The target is a DUF4440 domain-containing protein from Acidobacteriota bacterium.

Target sequence: MALSLTPTIAATSKSFLLFFADDVEFYHDQGGVTLGRAALTDSIKKNICDKVTRELVPGTLQVHYMKGYGAVEMGVHRFHHPGHEDTEGVGEASFIHLWQYKDGAWKITRVISYDHHSAQKK

Starting minibinder sequence: NLVEIVLAMFKAAIRGMFKDLGVDDKKGEEKVIEEVEEAMKKGDAEKVVDILNKALGYIPDNYAKTEEKKNKVAQYAVAFNEIVQMFAALQ

Co-folded model of the target and the binder:
């Protein structure tokens, strides 16, 4: 059975990071670096929750095993701004999630989000 | 109902993982599904993740010895994260 993964549901700060490691590093091409899950949670609460919903763009997801570490996930996602589409538009970016398999658990240890641009006016 | 759709996605992913990795443990597969459903009824997304990570950890240790099968486990970890984000957003 094929999975559909194209929801536009509002995220909460806690739900967004449930698979994230405590020492995650987040690298944003325009926002800089956020270190640690606590700091990243605060940033998502301030900037994302109740403002932005995330959509994984269909057909862009790739997952590749990394021997001795875990896996790399790559894709494109969009950010919708419900109620503010005229002023905020639809954002789009490429992302990388670095997953580590350690101590019987899969966790995201690094996030790279880059090539941020507006998709609405292209 | 959106919660029922998300539950169906979890069921499909869990069953797909057991099938793709050759895990012939129907009782264990159904237990994972039942525990996820119970946690979802309580709105406990953290418990859902704990259940899924136990399944993800058990499977590589016992059924995913090759890099190809380890890649399949990683694909399911990625899928579970996306489905969990959908569930948690409904809470």
């Amino acid at each position: 059975m094929a999975l559909s993964l194209t929801p536009t549901i509002a995220a909460t700060s806690k739900s967004f990071l449930l698979f994230f490691a405590d020492d995650v590093e987040f690298y944003h091409d325009q926002g800089g670096v956020t270190l640690g899950r606590a700091a990243l949670t605060d940033s998502i609460k301030k900037n994302i929750c109740d403002k932005v919903t995330r959509e994984l763009v269909p057909g862009t997801l790739q997952v590749h095993y990394m021997k001795g570490y875990g896996a790399v996930e790559m894709g494109v996602h969009r950010f919708h701004h419900p109620g503010h589409e005229d002023t905020e538009g639809v954002g789009e970016a490429s992302f990388i999630h670095l997953w580590q398999y350690k101590d019987g658990a899969w966790k995201i240890t690094r996030v790279i989000s880059y090539d941020h641009h507006s998709a609405q006016k292209k | 109902n959106l919660v029922e759709i998300v539950l169906a996605m979890f069921k499909a992913a869990i069953r797909g993982m057991f099938k793709d990795l050759g895990v012939d443990d129907k009782k264990g597969e159904e237990k994972v599904i039942e525990e996820v459903e119970e946690a979802m009824k309580k709105g406990d997304a953290e418990k859902v993740v704990d259940i899924l990570n136990k399944a993800l950890g058990y499977i590589p240790d016992n059924y995913a010895k090759t890099e190809e099968k380890k890649n399949k486990v990683a694909q399911y970890a990625v899928a579970f994260n996306e489905i969990v984000q959908m569930f948690a957003a409904l809470q």

All structures and outcomes are computed rather than measured, with binding judged by a model's score for the interface.

The first candidate carries E67→P in binder helix 4 and is predicted to bind more weakly than the starting design, which remains the template. The glutamate rests against target Y65 and K67, whereas the proline variant cannot be placed reliably on the target. Proline lacks glutamate's reach and constrains the backbone, and either could be responsible.

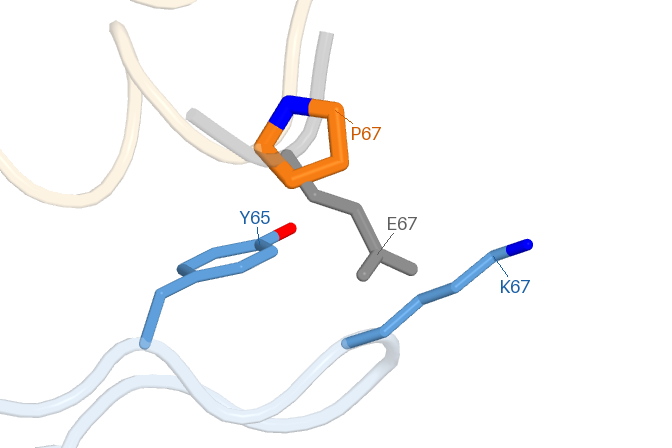
Binder E67→P beside target Y65 and K67, with the old side chain gray, the new one orange and target residues blue. Only one of the repeated predictions is pictured each time, with dashes for its possible hydrogen bonds; some don't hold up in repeat predictions, and the text doesn't count them.

With A77→V, also in helix 4, the modelled interface deteriorates. The alanine lies against target W99 and W106, and with valine the binding mode becomes uncertain. There may be room for only a methyl group beside these two indole rings.

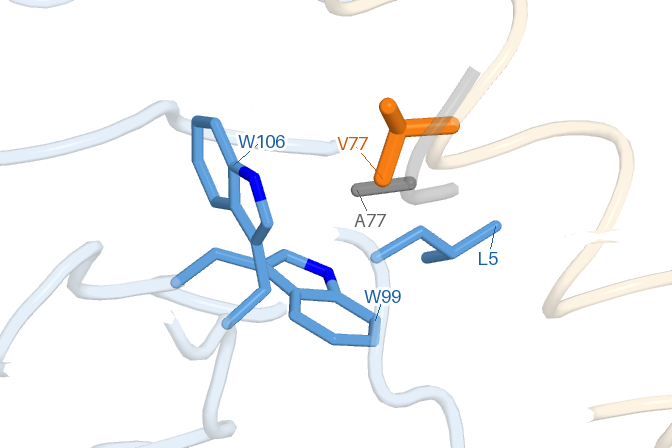
Binder A77→V with target L5, W99 and W106.

N81→I in helix 4 leaves predicted binding about the same and is not adopted. Isoleucine touches target F19 and W99, as asparagine does, but the binder shifts. Binder N71 gains a hydrogen bond to the backbone of target Y65, while helix 3 loses packing against target L18 and W106 and a hydrogen bond to target Y101. The gains and losses may offset each other.

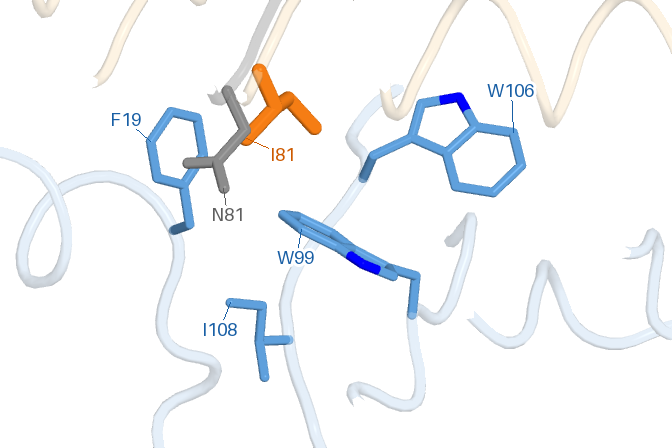
Binder N81→I among target F19, W99, W106 and I108.

The mutation N53→W in helix 3 is expected to reduce affinity. The asparagine contacts target A105 and hydrogen-bonds to the backbone of target W106, while the tryptophan variant yields no dependable complex. A bulky ring probably cannot take over the amide's role so close to the target strand.

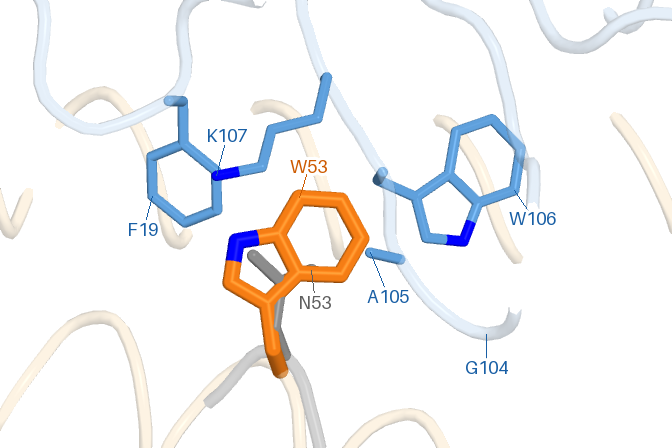
Binder N53→W, overlaid on the template's pose, near target F19, A105 and W106.

A candidate with A74→F in helix 4 is inferior by the score. Like binder A77, this alanine sits against target W106, and enlarging it again leaves the binder's placement unresolved. A phenyl ring plausibly keeps the helix from approaching the target's strands.

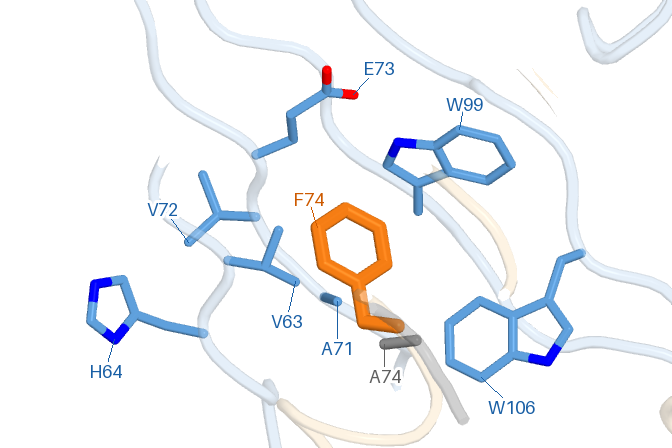
Binder A74→F, overlaid on the template's pose, with target V63, A71, E73, W99 and W106.

N53→Q is predicted to strengthen binding, and this candidate becomes the template. Glutamine keeps the contact with target A105 and the hydrogen bond to the backbone of target W106, and it also reaches target F19, although binder V84 loses touch with target L18. Unlike tryptophan, it adds length while preserving the amide, which may explain the gain in this background.

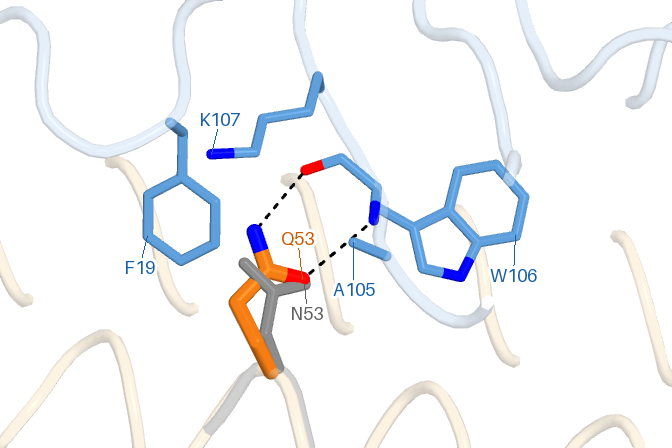
Binder N53→Q beside target F19, A105, W106 and K107.

Introducing N81→L gives a candidate that is predicted to bind more weakly. Leucine retains target F19 and W99 and adds target F16, but binder Q53, A77 and A88 lose their respective contacts with target F19, W99 and S15. Although leucine suits aromatic neighbours chemically, its shape seems to be accommodated at the expense of the surrounding packing.

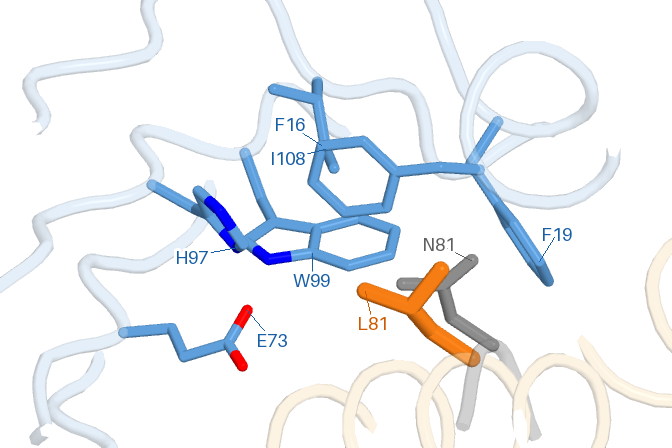
Binder N81→L among target F16, F19, W99 and I108.

With Q75→E in helix 4, the modelled interface improves, and the mutation joins the template. Both side chains lie against target V63, and elsewhere binder Q85 loses a contact with target I9. Glutamate adds a negative charge at nearly the same size, but no new salt bridge appears, and the contacts do not explain the result.

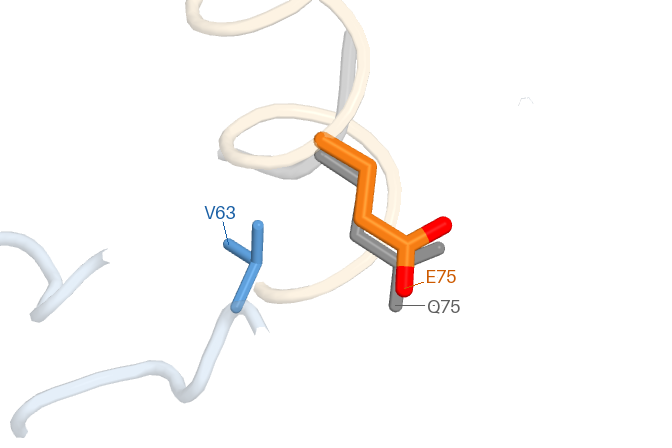
Binder Q75→E next to target V63.

Q85→M, further along helix 4, is expected to enhance affinity and is carried forward. The glutamine touches target F16 and hydrogen-bonds to target R54. Methionine gives up that bond, keeps target F16 and adds target I9. A flexible nonpolar side chain apparently gains more from this hydrophobic patch than the amide does from its polar partner.

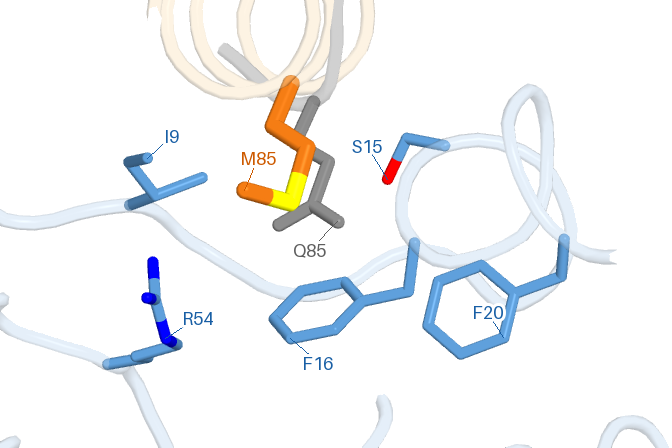
Binder Q85→M with target I9, F16, F20 and R54.

The N81→M candidate is predicted to bind far more weakly than the template. Methionine still meets target F19 and W99, but binder Q53 loses target F19, binder E67 loses target Y65, and binder N71 no longer hydrogen-bonds to the backbone of target V63. These scattered losses suggest that the longer side chain disturbs the seating of helix 4. Isoleucine, leucine and methionine thus all fail to improve on asparagine, despite the aromatic surroundings.

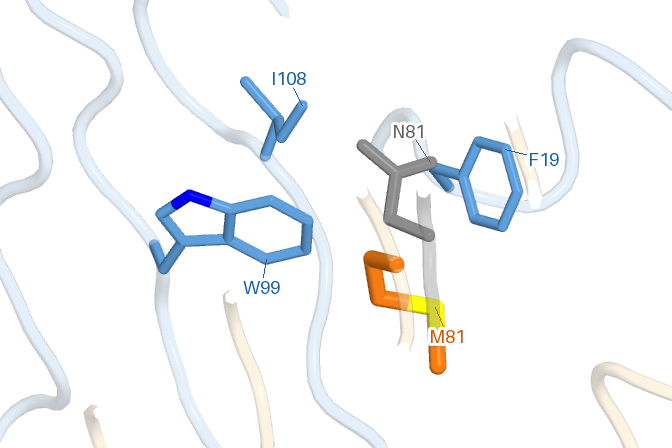
Binder N81→M beside target F19, W99 and I108.

A89→R, near the binder's C-terminus, is predicted to weaken binding. The alanine contacts target A10, whereas arginine hydrogen-bonds to target T8 and lies along T8 and I9. Binder M85 and M86 both lose target I9, though M86 gains target L5. Arginine may displace the methionines from this loop, at a cost that its hydrogen bond does not repay.

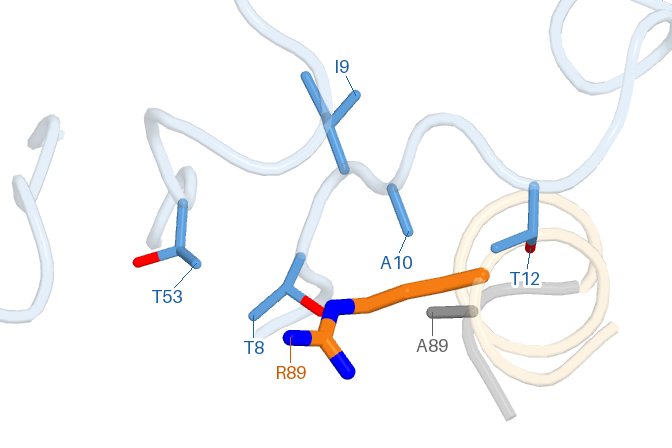
Binder A89→R near target T8, I9 and A10.

The candidate bearing P60→F in helix 3 is superior by the score and becomes the template. The proline, which touches target Y101 in the starting design, has no persistent partner by this stage. Phenylalanine engages target Y65, Y101 and W106, while binder M86 loses target I9. Filling this aromatic cluster with another ring is the likely benefit, and removing a proline may also suit the helix.

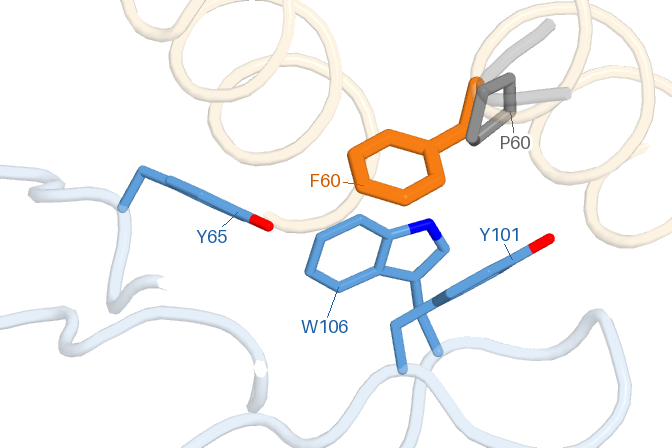
Binder P60→F with target Y65, Y101 and W106.

The reversion Q53→N makes no appreciable difference to predicted binding, so the template keeps Q53. Asparagine preserves the contact with target A105 and the hydrogen bond to the backbone of target W106, but gives up packing against target F19 and W106. Meanwhile, target L18 exchanges binder E46 for binder A45 and V84. Glutamine's earlier advantage therefore appears to depend on context, with the hydrogen bond common to both amides.

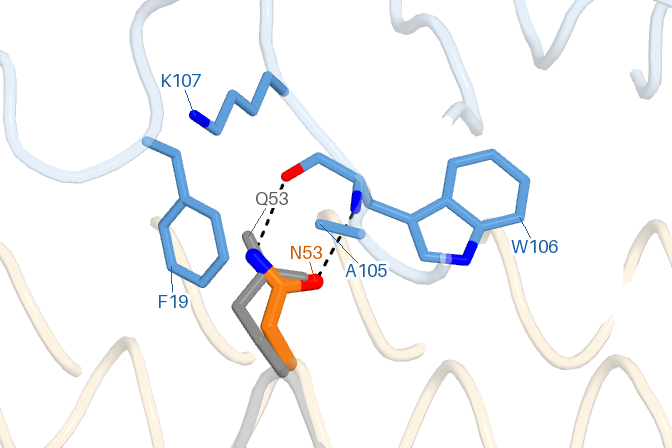
Binder Q53→N beside target F19, A105, W106 and K107.

Another reversion, E75→Q, is comparable to the template by the score, and E75 stays. Either residue contacts target V63. The negative charge seems dispensable in this background, despite the earlier predicted gain.

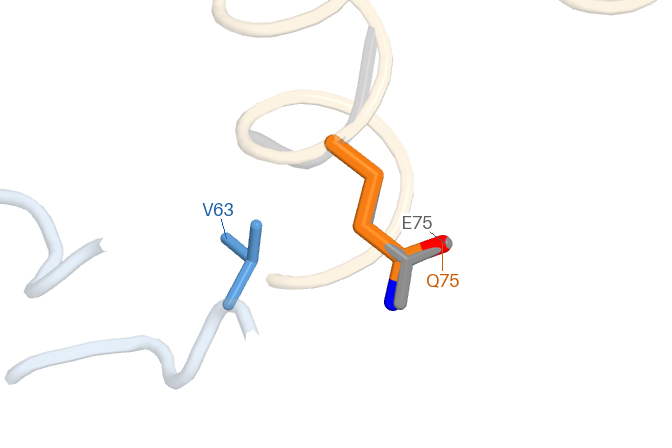
Binder E75→Q next to target V63.

With M85→F, expected affinity is essentially unchanged, and methionine is retained. In the current template the methionine contacts only target F16, while phenylalanine reaches target I9, F16 and F20. The patch appears to accept either nonpolar side chain, and the broader contact brings no evident benefit.

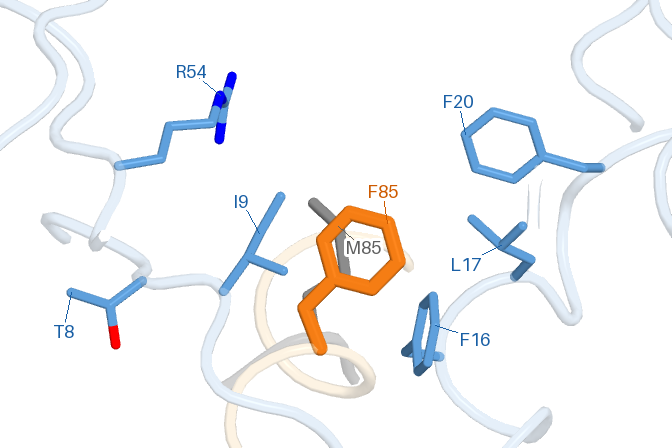
Binder M85→F among target I9, F16, F20 and R54.

I5→K in helix 1 is neutral by the score and is not adopted. Neither side chain makes a lasting contact with the target, which is consistent with a swap from nonpolar to charged having little effect on the modelled interface.

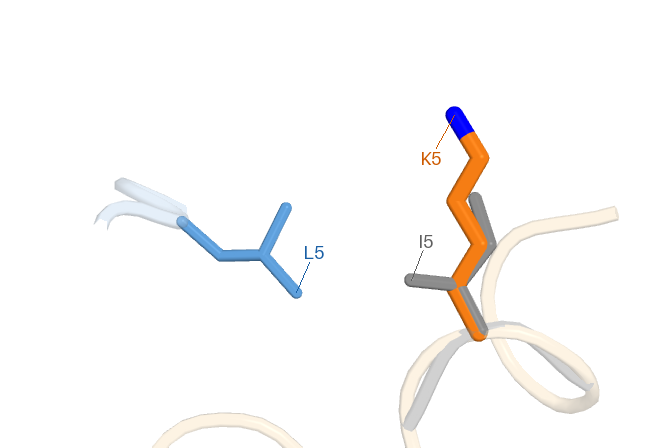
Binder I5→K shown with target L5.

The best design combines N53→Q, P60→F, Q75→E and Q85→M, and it is predicted to bind far more tightly than the starting design, through a confidently modelled interface.

Final sequence: NLVEIVLAMFKAAIRGMFKDLGVDDKKGEEKVIEEVEEAMKKGDAEKVVDILQKALGYIFDNYAKTEEKKNKVAEYAVAFNEIVMMFAALQ

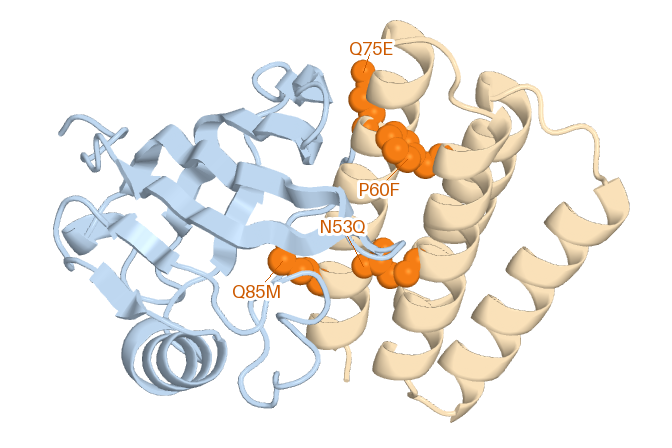
The final complex, with the target pale blue, the binder pale orange and side chains that differ from the start as orange spheres.

The predictions favor a binder whose helices 3 and 4 cover the target's aromatic residues F19, Y65, W99, Y101 and W106. On the binder, they favor an aromatic ring at position 60, an amide at 53 that can bond to the backbone of target W106, and methionine or phenylalanine at 85 against target F16. Alanine is preferred at binder positions 74 and 77, close to the target's tryptophans, and nothing tested surpasses asparagine at 81. Position 75 accepts glutamate or glutamine in the final background. Other modelled contacts are untested by mutation, including packing by binder V49 and V78, hydrogen bonds from binder G57 and D61 to target Y101 and from binder N71 to the target backbone, and a salt bridge between binder E82 and target R54.

The predictions disfavor added bulk at binder positions 74 and 77, tryptophan at 53, proline at 67, leucine and especially methionine at 81, and arginine at 89. Overall, they favor adding nonpolar surface where the target appears to have room for it, while preserving the close fit and backbone hydrogen bonds already in place.